# Shaping a minibinder against a GAF domain-containing protein

The target was a GAF domain-containing protein, possibly just one domain of it: MSADAGNDRRRKGSSMAQTIAPAASAAPRPDPAVAELLQSVVDTARAIFGAQASSVMLLDAAAGELAFEAVSGQGQEFLVGRRFPAGRGIAGWVAASGEPMVVDDLRDSASFDRDIAESTGYVPDALMAAPLVRGDRVLGVLEVLDPSPQARSGLPELDLLGLFARQAAVALHVLTAHTPRPAPDVPDARDAPDAPDGPSRTELLRLLAEARRLLGE

The starting design was a minibinder of 66 residues in four helices: SRLERLLRVLERWLRAAGSAQEIADAIAEFLFQYGRRFGRLARRLMRGRLTRREIREIISEIERRV

Structure prediction before any mutation:
Amino acid sequence: MSADAGNDRRRKGSSMAQTIAPAASAAPRPDPAVAELLQSVVDTARAIFGAQASSVMLLDAAAGELAFEAVSGQGQEFLVGRRFPAGRGIAGWVAASGEPMVVDDLRDSASFDRDIAESTGYVPDALMAAPLVRGDRVLGVLEVLDPSPQARSGLPELDLLGLFARQAAVALHVLTAHTPRPAPDVPDARDAPDAPDGPSRTELLRLLAEARRLLGE
Amino acid sequence: SRLERLLRVLERWLRAAGSAQEIADAIAEFLFQYGRRFGRLARRLMRGRLTRREIREIISEIERRV
């Protein structure tokens, strides 16, 4: 019985075969010291939180993308260098908000991109994520996947991940040979009241009314 | 404040939403971060296959509890 020979198609791309390097050839090469720092960050976070896996993604704001720069967890090394839109997923929410996030049951997250997770060969049930924040800039996102139940039991553990991510952000900034003035506004505490204050309540109600309007009558 | 930043993200996602389910998803994610007491309403928004009317009804219930 002969093999299927119907899949021998050729792709013709010779019109794009210029000797000039593609525009993306200016993409930064990883600095070995930066790669070593970020790998230490994910290994340490994985250990501290008892997680099955950990990753750090850096934000390429010009491209609107997050890129995996380091991962910890058996069989996950192939993720380094993969990129995805920064406007999607739990990491996208963290990068956009600048706020850490815990999801105890990923079935409860509309933002979790299960197709991306399945492509990695590991689909977590829970995660914690925190932004790498320096001043008012988000440099990236640190995630821990399937942290131990103790590690995800409350806000103190999420605060700890946030502090660690902030420390990693400072170290990353120093390694890029940049000596910024200290940011005047370090991330605030997570102990906001359950009920919004007057202006925040008004803005929330405005956004909910706008959502109803977008849904029509 | 943290709440102010979350509200700006919600507004951005509502502006980018191209479907009723994307609107529902944006609100559900905000609610998971805003206050755990809205968890049931957030899960209802995420079930999918909701009509636009059903989503509006859930939003109205959220408004009453804010």

Let us begin with the site, which had two sides. On one, binder helices 1 and 2 lay against target W93 and its neighbours, including A96, S97 and M101, with acidic loops nearby. On the other, binder helices 1, 2 and 4 met a target helix rich in leucines, running from S200 to L215.

Every structure and every effect on binding described here was predicted by computation, not measured. In each round, a script made one or more replacements in the working design, meaning the best binder so far.

## R2K/W13I

The pair R2K/W13I was predicted to destabilize the complex, so the starting design stayed. In binder helix 1, R2 had formed a salt bridge with target E99, and W13 had rested against target W93. Lysine kept the charge but lacked arginine's broad hydrogen-bonding head, while isoleucine offered no aromatic face. Either loss could have mattered, and the variant could not be placed reliably on the target.

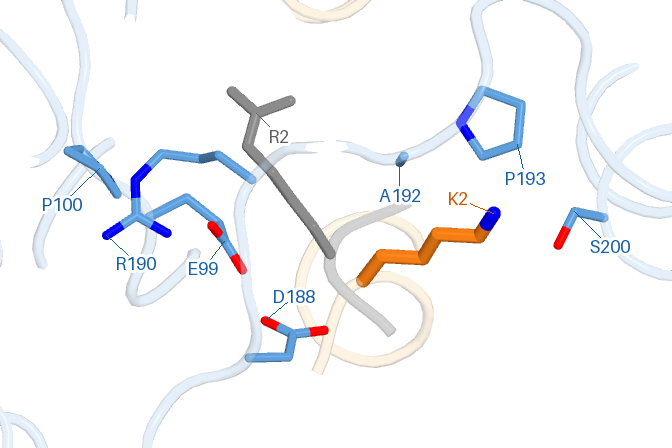
R2K overlaid on the earlier pose near target E99 and P100, with the old side chain gray, the new one orange and target residues blue. Throughout, dashed lines are the polar contacts of just the one model drawn; the text goes by what most predictions agree on, which may be fewer bonds.

## L7R/W13Q/E29F

With L7R/W13Q/E29F, predicted binding improved, and this became the working design. In binder helix 2, E29 had touched target W93 and S111 and hydrogen-bonded to S109. In a shifted pose, F29 sat among target G89, I90, W93 and M101, largely nonpolar company that plausibly suited a ring better than a carboxylate.

In helix 1, Q13 still touched target W93, while R7 kept the leucine's contacts with target E203 and L207 but lost S200 and L204. F29 looked like the main contributor, although the three replacements could not be separated.

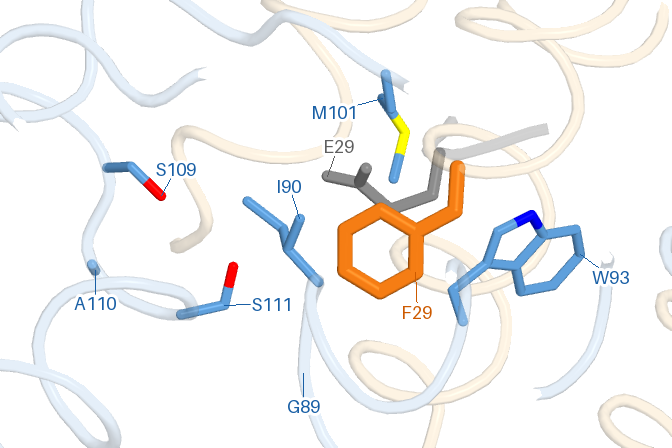
E29F with target G89, I90, W93, M101 and S109.

## E11Y

E11Y was expected to give a weaker binder and was set aside. In helix 1, E11 had leaned on target L207. The tyrosine kept that contact, hydrogen-bonded to the backbone of L207 and reached target E210, but the binder adopted a different pose. The added contacts did not explain the decline; perhaps accommodating the ring spoiled the fit elsewhere.

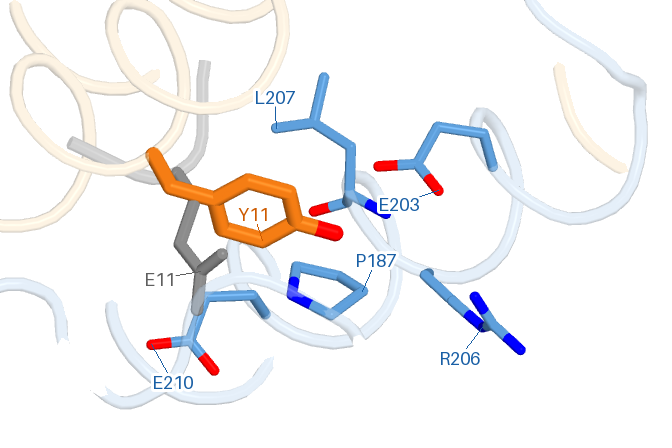
E11Y near target R206, L207 and E210, with the old binder laid onto the new pose.

## F29V

F29V sharply reduced predicted binding, and the working design kept F29. The ring had spanned target G89, I90, W93 and M101, whereas valine left no dependable bound arrangement. Because this replacement came alone, it showed that position 29 itself mattered. Valine was probably too short to cover the patch, and its branch at the beta carbon may have suited the helix poorly.

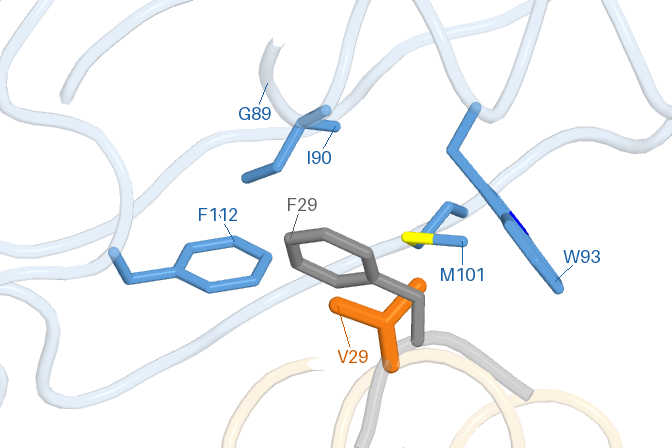
F29V beside target G89, I90, W93 and M101.

## F29Q/Y34N

F29Q/Y34N was predicted to be very harmful and was dropped. Two rings on binder helix 2 became polar amides: F29 had covered the patch around target W93, and Y34 had touched target L204. Nonpolar contact was probably lost on both sides of the site at once, though the variant's position was too uncertain to confirm it.

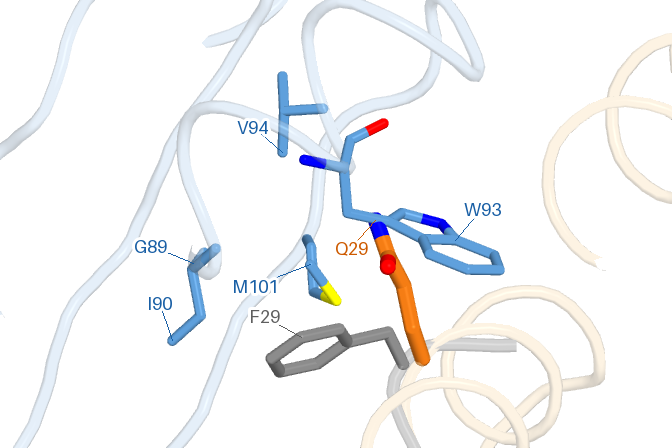
F29Q overlaid on the earlier pose, with target I90, W93 and M101.

## I23W/R47Y

Predicted binding fell with I23W/R47Y, so neither replacement was kept. In helix 2, I23 had touched target L214 and L215, and the larger tryptophan met A211, R212 and L215. In helix 3, R47 gave up a salt bridge with target D105 for a tyrosine contact with target I116.

The binder shifted, gaining some contacts but losing hydrogen bonds to target S109 and S111. The added bulk may not have repaid the missing polar links.

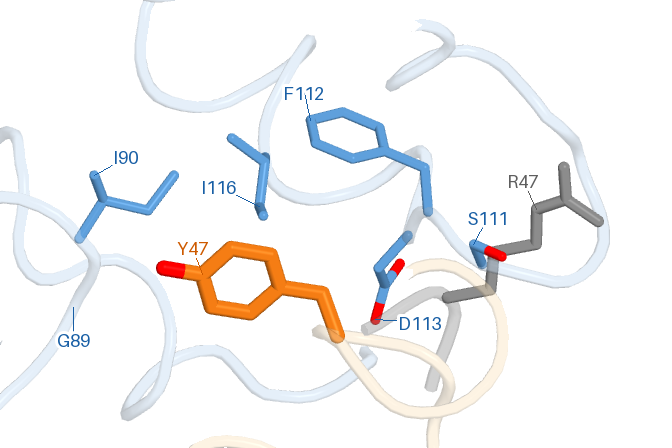
R47Y near target F112, D113 and I116, with the old binder laid onto the new pose.

## R5H/F29I

R5H/F29I was predicted to destabilize the complex severely and was discarded. In helix 1, R5 had made a salt bridge with target E99 and a hydrogen bond to the backbone of target S97. Histidine, shorter and mostly neutral, was unlikely to do both. Isoleucine at 29 was nonpolar but shared valine's beta branch, suggesting that shape counted too. With no trustworthy pose, the blame could not be divided.

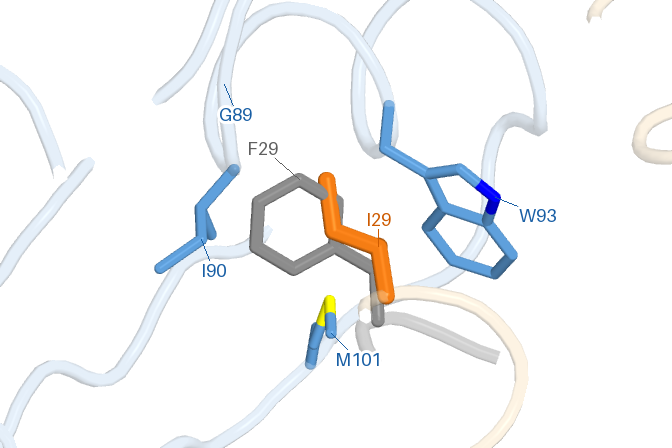
F29I with target G89, I90, W93 and M101.

## R5Y/F32M

R5Y/F32M was expected to make a much weaker binder, and the working design stood. Tyrosine removed the charge that binder R5 had offered target E99. In helix 2, a flexible methionine replaced the ring that had lain against target M101 and V103. No convincing complex emerged, and either change could have been responsible.

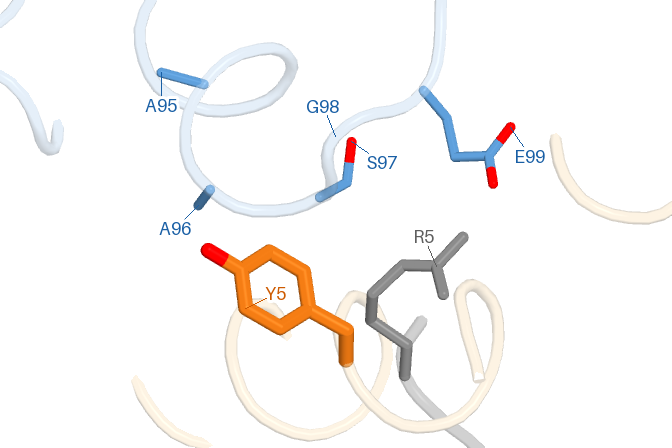
R5Y overlaid on the earlier pose, near target S97 and E99.

## R2K/L14R

With R2K/L14R, predicted binding dropped steeply, and the pair was rejected. Binder R2 had paired with target E99, and L14, further along helix 1, had touched target A211. Arginine at 14 brought a long, charged chain to a small nonpolar contact, a plausible mismatch, but the variant had no reliable placement. R2K had now appeared in two losing pairs, neither of which revealed its own effect.

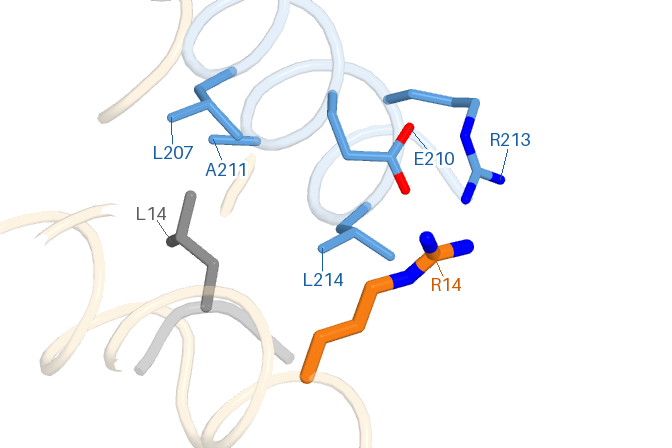
L14R overlaid on the earlier pose, near target L207, A211 and L214.

## L10I/M46E/V66Y

The triple replacement L10I/M46E/V66Y was predicted to be highly harmful and went no further. Binder L10 had touched both target W93 and L207, joining the two sides of the site. M46 in helix 3 had rested on target V103, and the terminal V66 on target L204 and L205.

The new contacts could not be established. Altered branching at 10, a negative charge near an acidic target loop at 46, and crowding at 66 were all possible causes.

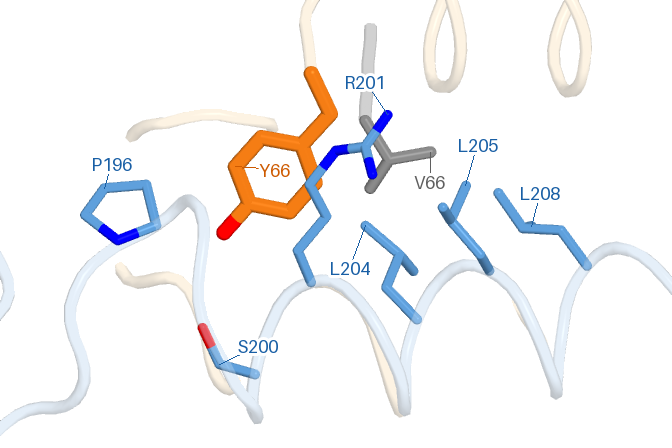
V66Y beside target R201, L204 and L205.

## L3E/F29M

L3E/F29M was predicted to stabilize the complex, and both replacements entered the working design. Near the start of helix 1, L3 had touched target P196 and S200; glutamate instead hydrogen-bonded to S200, as binder R7 now did too.

M29 retained the ring's contacts with target I90, W93 and M101, though not G89. Long, unbranched and nonpolar, methionine plausibly supplied a combination that valine, isoleucine, glutamine and glutamate each lacked. Whether it surpassed phenylalanine remained open, since L3E came with it.

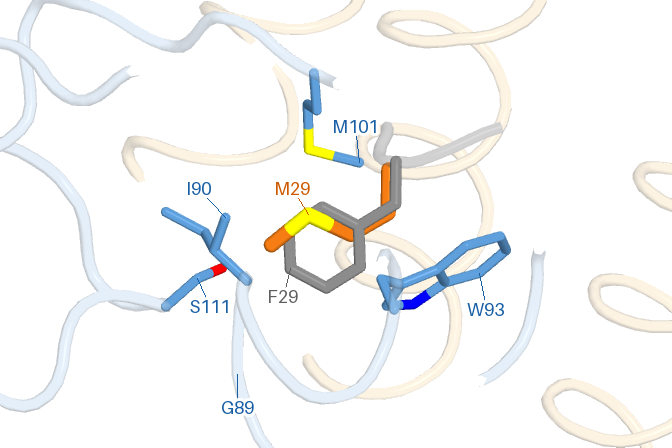
F29M among target G89, I90, W93 and M101.

## R7L/Q33N

R7L/Q33N improved predicted binding and was carried forward. Position 7 returned to leucine, giving up the hydrogen bond to target S200 while still touching S200, E203, L204 and L207.

In helix 2, Q33 had touched target M101 and hydrogen-bonded to S97 and the backbone of E99. The shorter asparagine bonded instead to target W93 and the backbone of P100. Elsewhere, binder M29 reached target G89, and binder I27 met target L208. A nonpolar partner for the target's leucines, a better placed amide, or both could have accounted for the gain.

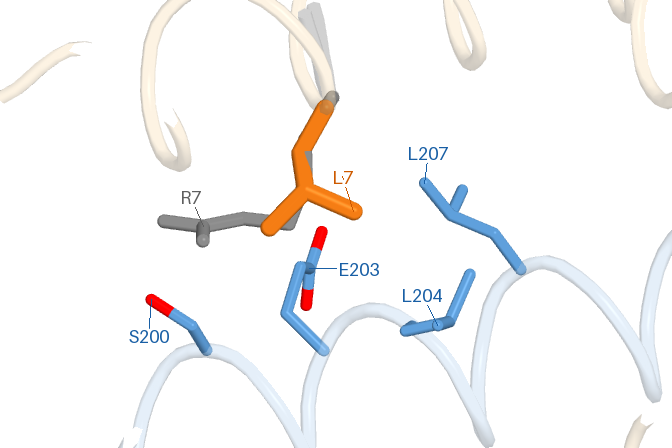
R7L against target S200, E203, L204 and L207.

## L10V

L10V was predicted to destabilize the complex greatly, so leucine stayed. Both side chains touched target L207 from the middle of helix 1, but the valine variant sat differently on the target. That shared contact could not explain so large a loss. Leucine's extra reach may have set the spacing between the helices, and both beta-branched alternatives, valine here and isoleucine earlier, had appeared in variants that fared badly.

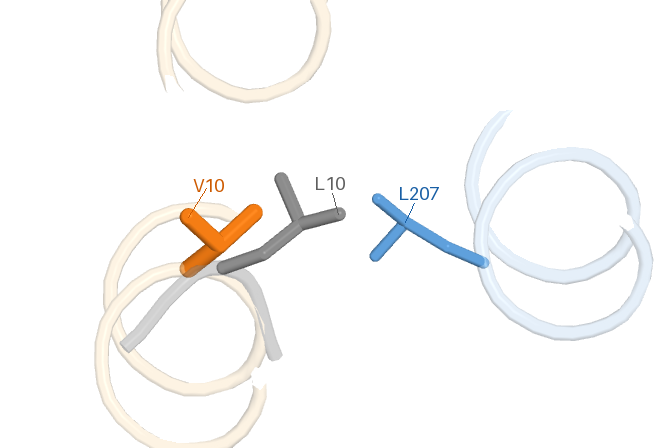
L10V at target L207, with the old binder laid onto the new pose.

## Q13F

Q13F was expected to yield a stronger binder, and it joined the working design. From helix 1, glutamine had touched only target W93. Phenylalanine kept that contact and extended across target G87, R88, G92 and A96, although a few contacts elsewhere disappeared.

Here the credit belonged to a single replacement. The small glycines and alanine probably left a shallow surface on which a flat ring could lie. Size alone seemed insufficient, since the original tryptophan had touched only W93, albeit in another pose, and isoleucine had been part of a losing pair.

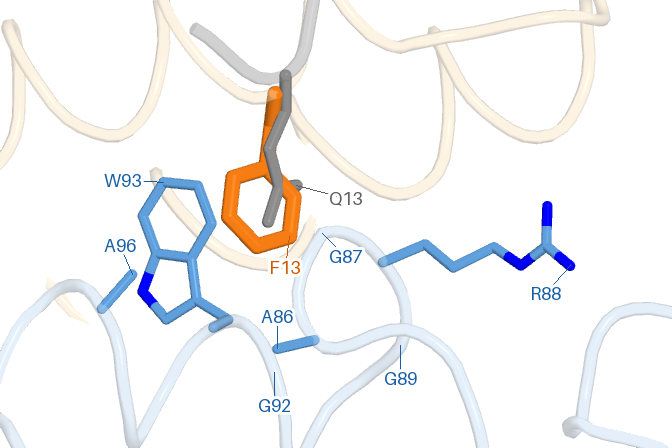
Q13F with target G87, R88, G92, W93 and A96.

## R49F

R49F reduced predicted binding and was not adopted. From a binder loop, R49 had only grazed target D108 and A110. Phenylalanine merely brushed A110, while binder M46 gained a contact with target S111. These contacts explained little, but the change may have removed a loose attraction to D108 and left a nonpolar ring exposed.

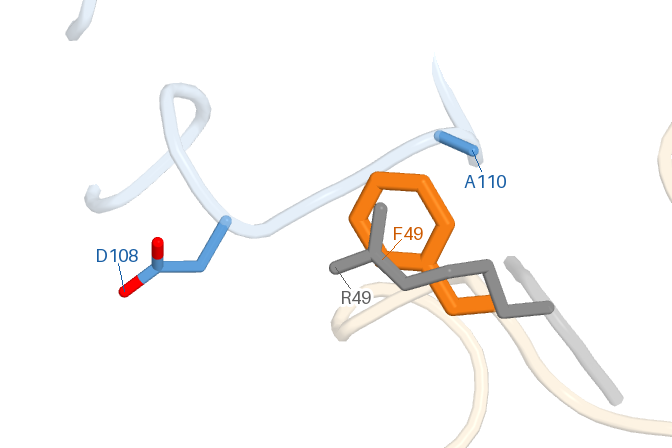
R49F near target D108 and A110.

## The design carrying L3E/W13F/E29M/Q33N

The best design overall came from the Q13F round: SREERLLRVLERFLRAAGSAQEIADAIAMFLFNYGRRFGRLARRLMRGRLTRREIREIISEIERRV

It was predicted to bind far better than the start, and its interface was modelled with confidence. Four positions differed from the original, since position 7 had returned to leucine.

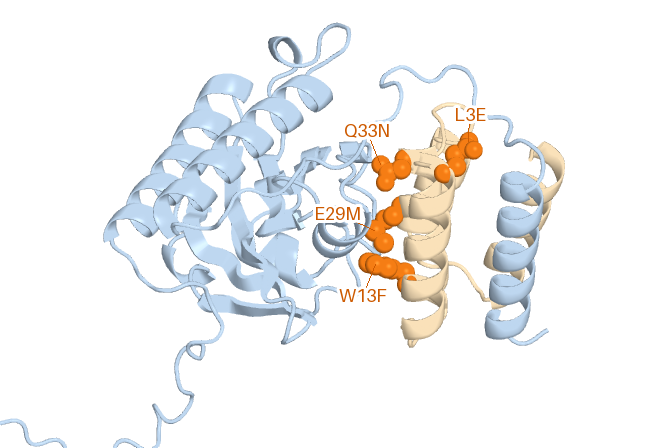
The whole final complex, with the target pale blue, the binder pale orange and side chains that differ from the start as orange spheres.

## What this target wanted from a binder

So what did the predictions favor? Around target W93, they favored nonpolar side chains of the right shape: phenylalanine at binder position 13, and methionine or phenylalanine at 29. The best design flanked these with F32 on target M101 and V103, and N33 hydrogen-bonded to W93.

Along the target's leucine-rich helix, the clearest preference was for leucine at binder position 10. Binder L7, L14, I23, I27, I55, I59 and V66 extended that nonpolar face, though none was tested alone. At the edges, the favored design matched charges, with binder R2 and R5 on target E99, R43 on target D104, R47 on target D105, and E63 on target R212.

The predictions argued most clearly against valine at binder positions 10 and 29, and also against tyrosine at 11 and phenylalanine at 49. Less directly, they discouraged polar side chains at 29 and the loss of arginines that formed salt bridges. Added rings tended to help where a nonpolar patch was ready to receive them.